Side-chain replacements in a nanobody against a bacterial YdeI/OmpD-associated family protein

Target sequence: MVSTTHGESKPIDCPIGREAFDFDPELAEAFNKLTPGRKKSYVINLNSAKKPETRVARIAKFREKILSGKGAMER

Starting nanobody, numbered sequentially along the chain: QVQLQESGGGLVQAGGSLRLSCAASGRTESIIPMGWFRQAPGKEREFVAAINIIYGHLNYADSVKGRFTISRDNAKNTVYLQMNSLKPEDTAVYYCAALALERNGYLKSYWGQGTQVTVSS

Predicted structure:
């Protein structure tokens, strides 16, 4: 049985990560293959950044970890 | 705010080449990646290629790898798409796009008007 769509949610967003994935499909594919816990580890880390520049820098640093299938704290 | 202007589209025979250009103006210092998307009639817009201006990494759609090359001229805030070995299935409107960091901390997408590329067999 497949989960049904819940048609009312329209979160405005993770302001930085989703847009970056449109320009980096390799990263997007790798991120989508992560387990839910590993995905959550990146969301938590990125949301803890107070400055937008810090979030952008963290995405760039996390790129190799995500491509390797790891969570933010792994290694 | 950022404005993008594409140029270089046209009609070319299969096997031929075209070079697209995209000039950015406005608050270009806030741009993070620039790239190209395309839309053929009756199809959804699809990613073609992008370059991260700050960190340098490149991305290509599988369908264009080895045939298309994205490059950049920092002095002119211009990104190029060299399209070689063109096929009829490359026929589409090609859009330049950029993602910029706005002062409010959000990213915003900016899009050009598109340039038609038609590849005849």
């Amino acid at each position: 049985m497949v989960s049904t769509t819940h048609g009312e949610s329209k979160p405005i967003d993770c302001p930085i990560g989703r847009e970056a994935f449109d320009f980096d499909p390799e990263l997007a594919e790798a991120f989508n293959k992560l387990t839910p816990g590993r995905k959550k580890s990146y969301v938590i880390n990125l949301n803890s950044a107070k400055k937008p520049e810090t979030r952008v820098a963290r995405i760039a640093k996390f790129r190799e970890k995500i491509l390797s299938g790891k969570g933010a704290m792994e290694r | 705010q950022v404005q993008l202007q594409e140029s270089g589209g046209g009609l070319v025979q299969a096997g031929g080449s075209l070079r697209l250009s995209c000039a950015a103006s406005g608050r270009t210092e806030s741009i993070i990646p620039m790239g190209w998307f395309r839309q053929a009639p009756g199809k959804e817009r699809e990613f073609v290629a992008a370059i991260n201006i700050i960190y340098g990494h490149l991305n290509y759609a599988d369908s264009v790898k080895g045939r298309f090359t994205i490059s950049r001229d920092n002095a002119k805030n211009t990104v190029y798409l060299q399209m070689n070995s063109l096929k009829p299935e490359d026929t589409a409107v090609y859009y330049c796009a950029a993602l910029a960091l706005e002062r409010n901390g959000y990213l915003k997408s900016y899009w050009g008007q598109g340039t038609q590329v038609t590849v005849s067999s």

All structures and effects described here are computational predictions for the binding interface, not measurements.

1. G105R and L107D, both in the nanobody's CDR3, leave predicted binding essentially unchanged. G105 and L107 only graze the target, whereas R105 rests against target R55 and D107 against target I16. The backbone of binder S109 also gains a hydrogen bond to target E19. Repulsion between the two arginines may offset these additions, and the starting design remains the incumbent.

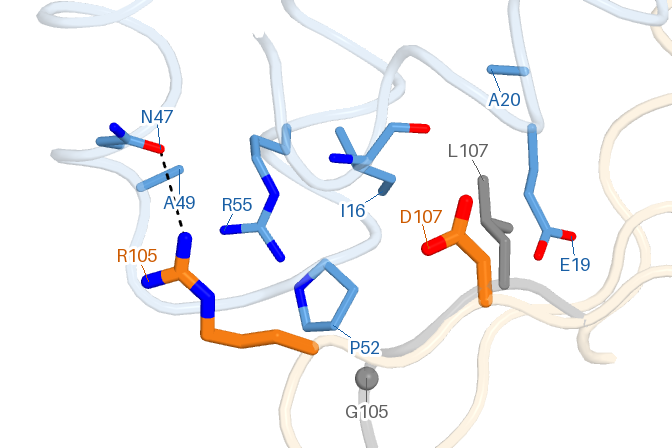
L107D and G105R near target I16, E19 and R55, with old side chains in gray, new ones in orange and target residues in blue. The close-ups each come from a single predicted structure, whose polar contacts are dashed; the description keeps to bonds found in a majority of the models.

2. The CDR3 pair A98V and L107P brings neither a predicted gain nor a loss. V98, like the alanine, only brushes target F23. P107 settles against target I16, but binder L101 loses its packing on target P52, so one contact may simply be traded for another. Neither replacement is kept.

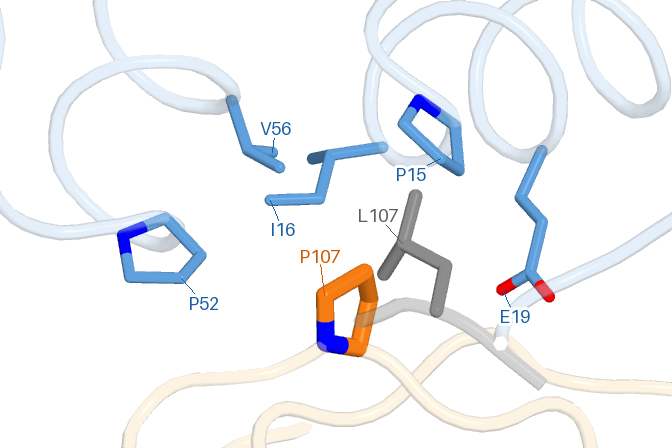
L107P with target P15, I16 and E19.

3. H57Y in CDR2 with S109K in CDR3 is predicted to strengthen binding. Y57 gives up the histidine's hydrogen bond to target D24 and instead packs against both D24 and R63. Where S109 hardly reached target E19, the longer, positively charged K109 forms a salt bridge with target D22 and lies against F23. Either replacement could be responsible, and both enter the incumbent.

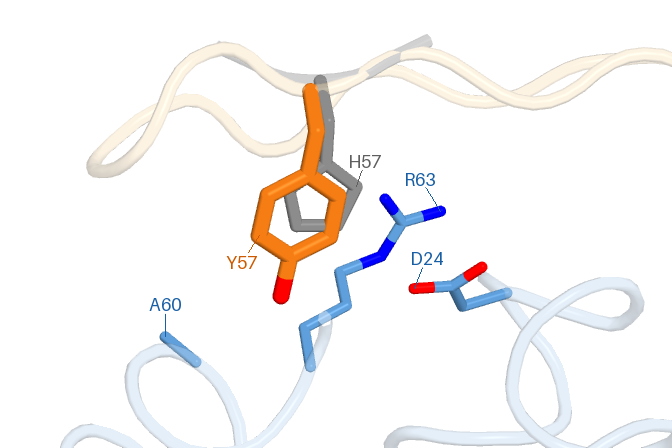
H57Y with target D24, A60 and R63.

4. Combining P33H in CDR1 with L107Y gives a large predicted gain. H33 packs on target F23, as the proline did. L107 lay against target I16, while the broader Y107 ring covers target E19 and A20. Binder L99 gains packing on A20, and the G105 backbone now hydrogen-bonds to target R55. This suggests a better-seated CDR3, although the two replacements cannot be credited separately. The candidate becomes the incumbent.

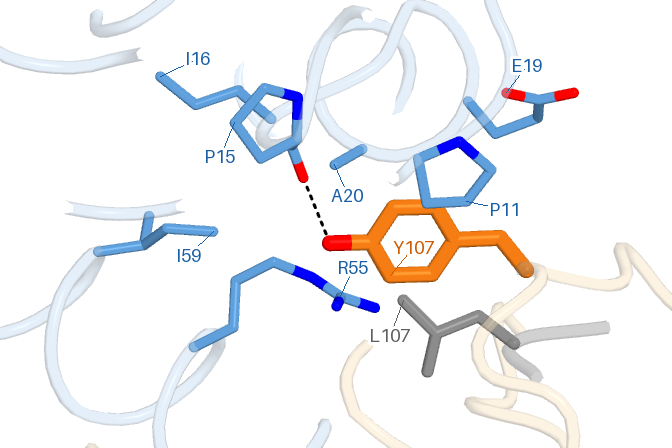
L107Y with target I16, E19, A20 and R55.

5. Y57L and Y106M are predicted to weaken binding greatly. L57 still meets target R63 but no longer spans to D24. Binder N59 loses its packing on target P25 and its hydrogen bond to the E26 backbone, and G105 loses its bond to target R55. Neither residue at binder position 106 makes steady contact, so removal of the ring at 57 is the likelier cause. The incumbent stands.

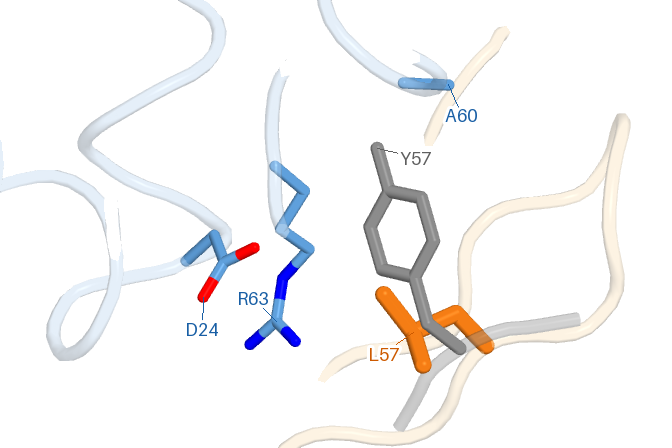
Y57L with target D24, A60 and R63.

6. With Y55Q in CDR2 and G105R, the result is a predicted loss. Q55 preserves the packing on target A60, but R105 has no steady contact, and the backbone bond to target R55 passes to binder N104. N104 also takes over target P52 from L101, while Y57 exchanges packing on target D24 for a hydrogen bond. The rearranged CDR3 may fit less well, and the candidate is dropped.

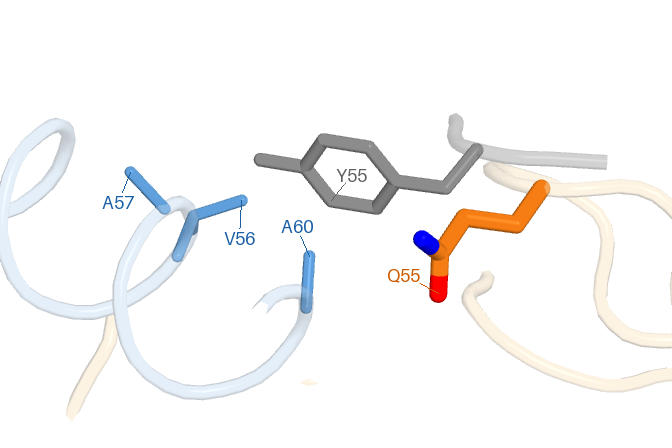
Y55Q with target V56, A57 and A60.

7. Y55D together with Y107Q produces a large predicted loss. Both tyrosines packed on target helices, Y55 on A60 and Y107 on E19 and A20, and their smaller polar replacements only skim those surfaces. Binder Y57 also loses its packing on target D24, and N59 releases target P25 and E26. A new Y57 hydrogen bond to target R63 and a K109 salt bridge with target E19 apparently cannot make up for the packing. Both tyrosines stay.

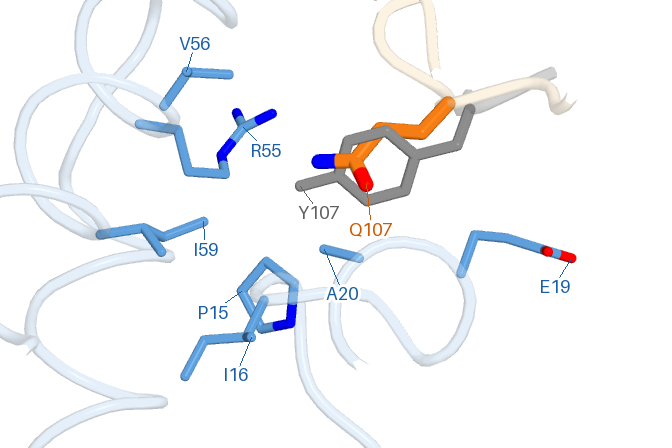
Y107Q with target I16, E19, A20 and V56.

8. For I54A in CDR2 and G105I, predicted binding weakens. A54 gives up a marginal contact with target V56. I105 forfeits the glycine's backbone bond to target R55 and only grazes target K10 and P52, while binder Y107 shifts from target A20 to V56. A branched side chain may disfavor the loop shape that glycine allows. The incumbent is unchanged.

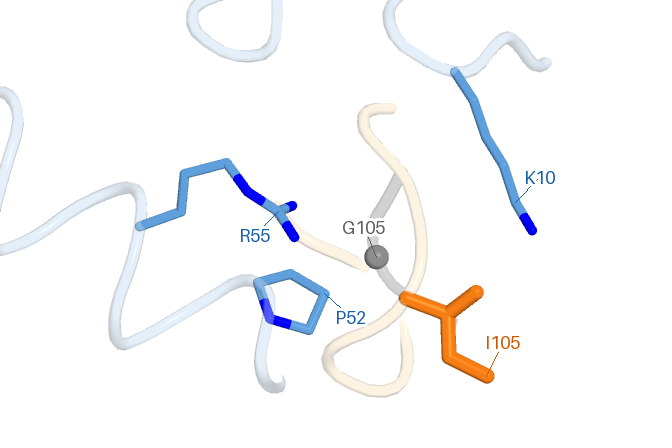
G105I with target K10, P52 and R55.

9. M34H in CDR1 and R103F in CDR3 amount to a predicted loss. H34 lacks the methionine's faint contact with target F23, and F103 only brushes target P52, where the arginine had no steady partner. Binder Y57 loses its packing on target D24. These small changes do not clearly explain the result, and neither replacement is retained.

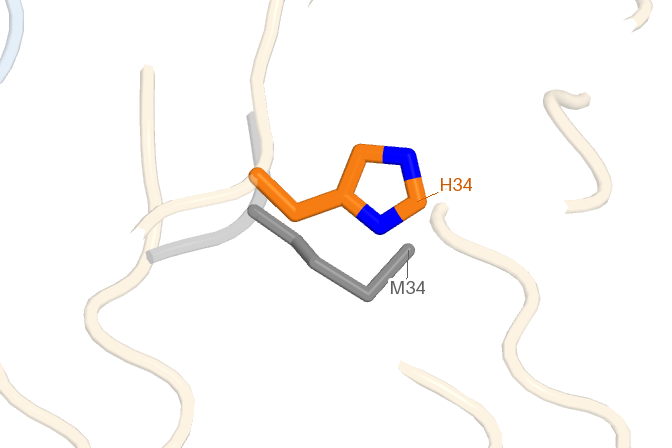
M34H, with no target residue close enough to be drawn.

10. Replacing M34 with glycine and L99 with arginine (M34G, L99R) is predicted to weaken binding sharply. Position 34 remains marginal to target F23. L99 packed on target E19, A20 and F23, whereas R99 loses the A20 packing but adds a salt bridge with D22 and hydrogen bonds to the E19 and A20 backbone. Binder Y57 again comes off target D24. The cost of burying a charge may outweigh the new bonds, or G34 may loosen the nanobody's fold. The candidate is set aside.

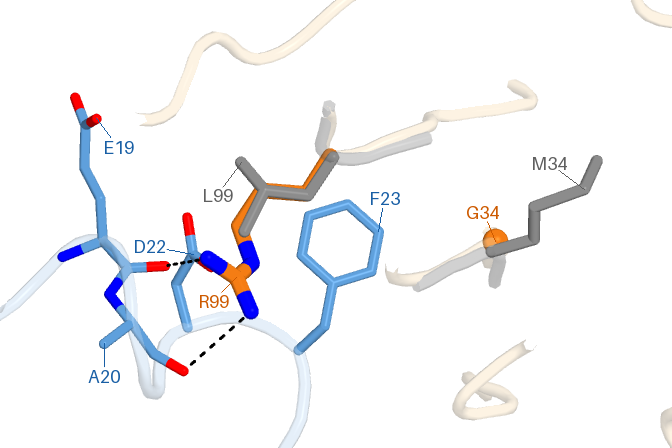
L99R and M34G with target E19, A20, D22 and F23.

11. Y57D and G105V lead to a large predicted loss. D57 keeps contact with target R63 but not with D24, whose negative charge it shares. V105 lacks the backbone bond to target R55, and binder N59 loses its bond to the target E26 backbone. New packing of binder N104 on target P52 seems little compensation, and the incumbent holds.

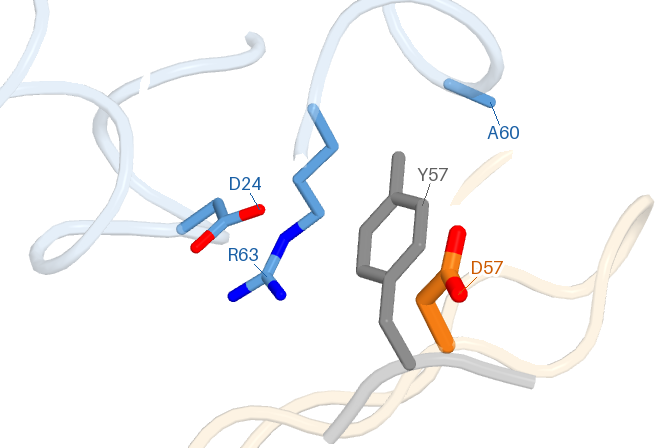
Y57D with target D24, A60 and R63.

12. The candidate carrying H33N and Y107F shows a predicted loss. N33 still packs on target F23. F107, which lacks only the hydroxyl, moves from target E19 and A20 to V56, and the G105 bond to target R55 disappears, although framework F37 gains contact with target D22. The hydroxyl may help position the ring, but N33 could also contribute. H33 and Y107 stay.

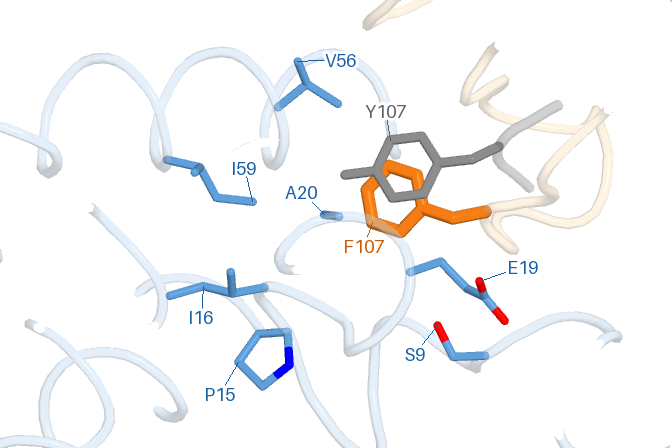
Y107F with target E19, A20 and V56.

13. G35L in CDR1 with Y107R results in a large predicted loss. The complex cannot be modelled reliably, so the new contacts are unknown. In the incumbent, G35 sits at the edge of target F23 and Y107 covers target E19 and A20. Leucine may crowd the space around F23, and arginine may substitute poorly for the ring. Neither is carried forward.

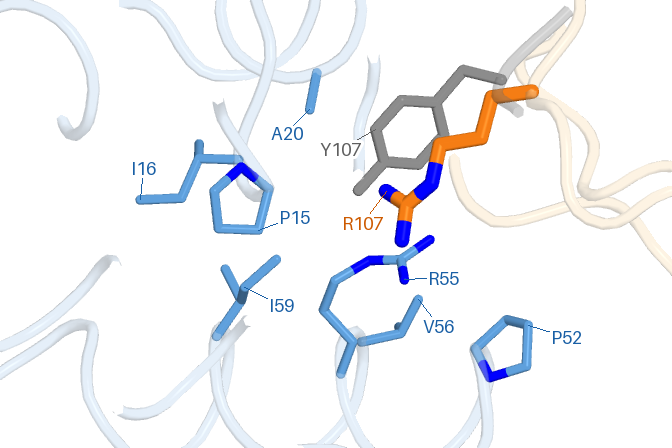
Y107R, superimposed on the earlier design's pose, with target I16, A20 and R55.

14. A50L in CDR2 and L99N are predicted to weaken binding severely. Here too, no dependable binding arrangement emerges. Both original residues pack on target F23, and L99 also covers E19 and A20. Enlarging one wall of this pocket while making another polar plausibly spoils the fit around the phenylalanine. The incumbent remains.

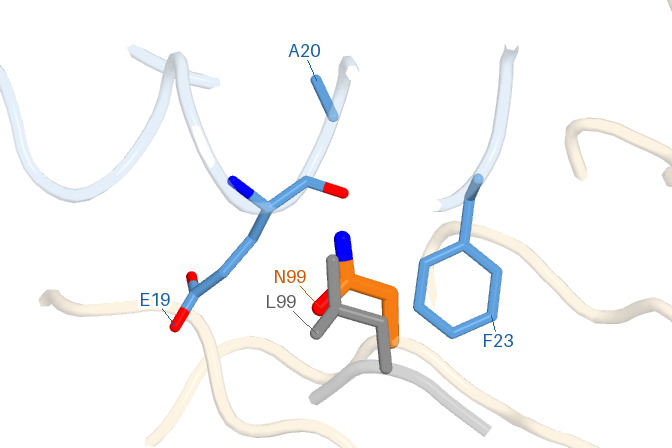
L99N with target E19, A20 and F23.

15. Pairing H33A with Y107L yields a predicted loss. A33 still meets target F23, and L107 still packs on target E19 and A20. Binder L101 even gains target V56, and K109 a salt bridge with E19. The contacts thus offer no clear explanation, though the smaller side chains may bury less surface. The candidate is not adopted.

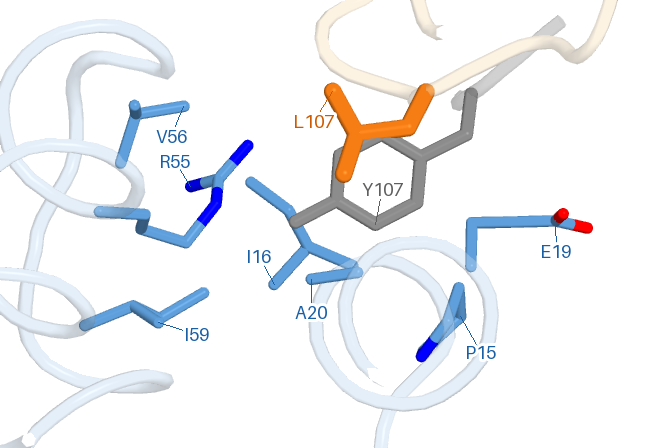
Y107L with target I16, E19 and A20.

16. I54L and Y106F make no appreciable difference to predicted binding. Leucine grazes target V56 as isoleucine did, and neither aromatic residue at 106 engages the target steadily. These conservative replacements at the periphery appear tolerated, but they are not kept.

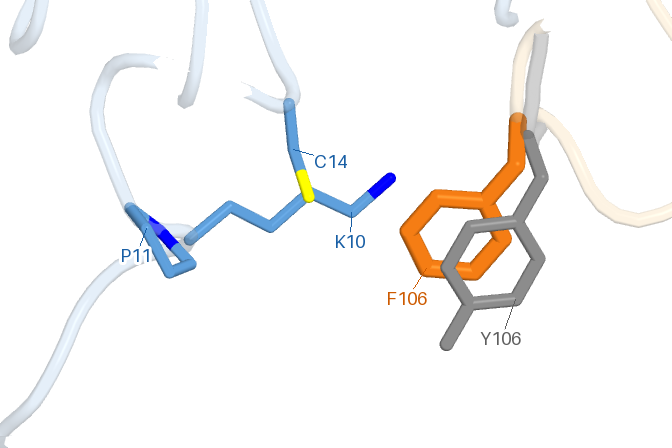
Y106F with target K10, P11 and C14.

17. E102L and Y106R, both in CDR3, deliver a predicted gain. Neither position contacts the target steadily before or after. Elsewhere, binder L101 takes over packing on target V56 from binder I32. Any benefit is presumably indirect, perhaps through loop shape or a more positive charge facing an acidic patch. Both replacements join the incumbent.

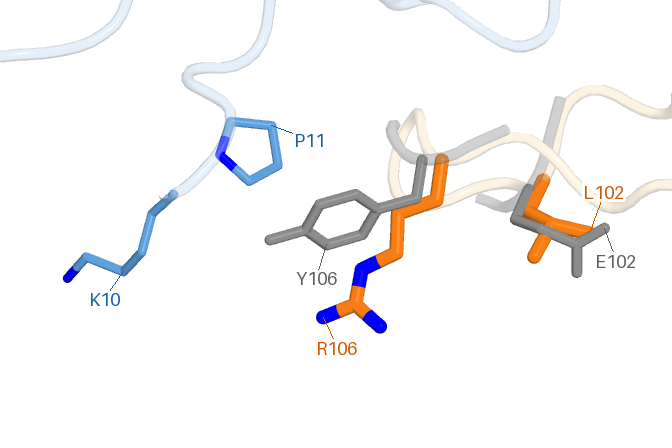
Y106R and E102L with target K10 and P11.

18. Y57D, now with A98S, is predicted to weaken binding substantially. In the current incumbent, Y57 spans target D24, A60 and R63, but D57 retains only R63, and binder N59 loses its bond to the target E26 backbone. S98 brushes target F23 just as the alanine did, which points to position 57 as the main cause. The candidate is discarded.

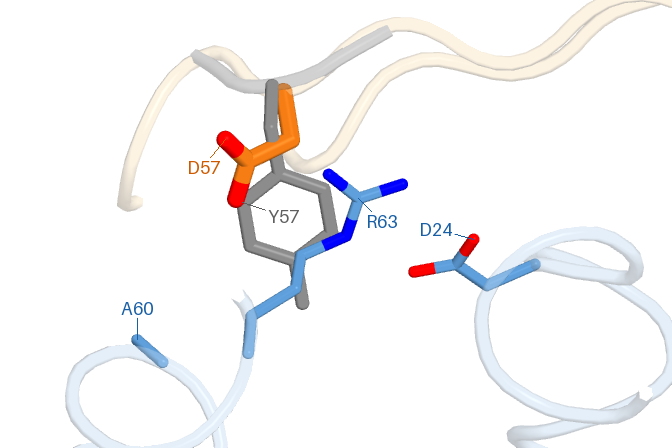
Y57D with target D24, A60 and R63.

19. Y57S and Y107R cause a large predicted loss. S57 hardly reaches target R63 and leaves D24 and A60. In this incumbent, Y107 hydrogen-bonds to the target I16 backbone and packs on E19 and A20; R107 bonds to the P15 and I16 backbone but provides none of that packing. Binder N59 trades target P25 and E26 for a bond to R63, and G105 releases target R55. Polar bonds again seem a poor substitute for the rings, and the incumbent is retained.

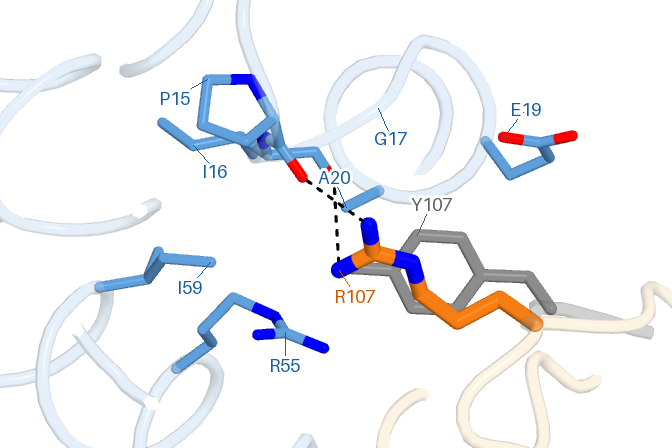
Y107R with target P15, I16, E19 and A20.

The best design is candidate 17, which carries P33H, H57Y, E102L, Y106R, L107Y and S109K. Its interface is modelled with confidence and represents a large predicted gain over the start.

Final sequence: QVQLQESGGGLVQAGGSLRLSCAASGRTESIIHMGWFRQAPGKEREFVAAINIIYGYLNYADSVKGRFTISRDNAKNTVYLQMNSLKPEDTAVYYCAALALLRNGRYKKYWGQGTQVTVSS

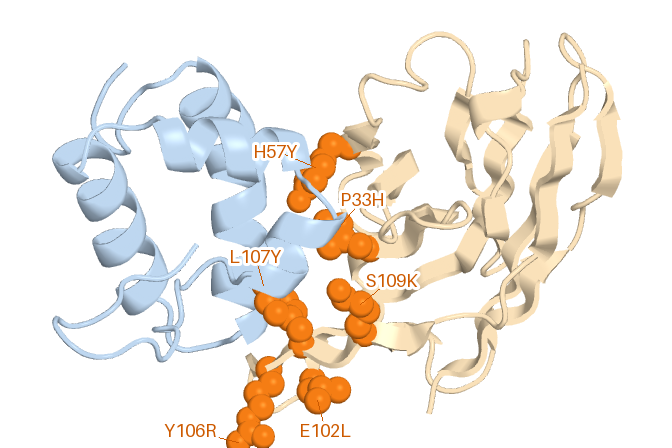
The whole final complex, with the target in pale blue, the binder in pale orange and side chains that differ from the start as orange spheres.

The predictions favor a close-fitting, largely nonpolar pocket around target F23, built from binder H33, F37, F47, A50, A97, L99 and K109, with the lysine also pairing with target D22. They favor tyrosine at 57, across target D24, A60 and R63, and at 107, over E19 and A20 with a hydrogen bond to the I16 backbone. In support, binder Y55 covers target A57 and A60, N59 hydrogen-bonds to D24 and the E26 backbone, L101 packs on P52 and V56, and glycine at 105 offers its backbone to R55.

Since replacements came in pairs, single-position preferences are inferences. With that caveat, the predictions disfavor smaller or charged residues at 57 and, once tyrosine is in place, at 107, as well as polar residues at 99, bulk at 35 or 50, and side chains that disturb the backbone bond at 105. Added hydrogen bonds or salt bridges are not expected to repay lost packing.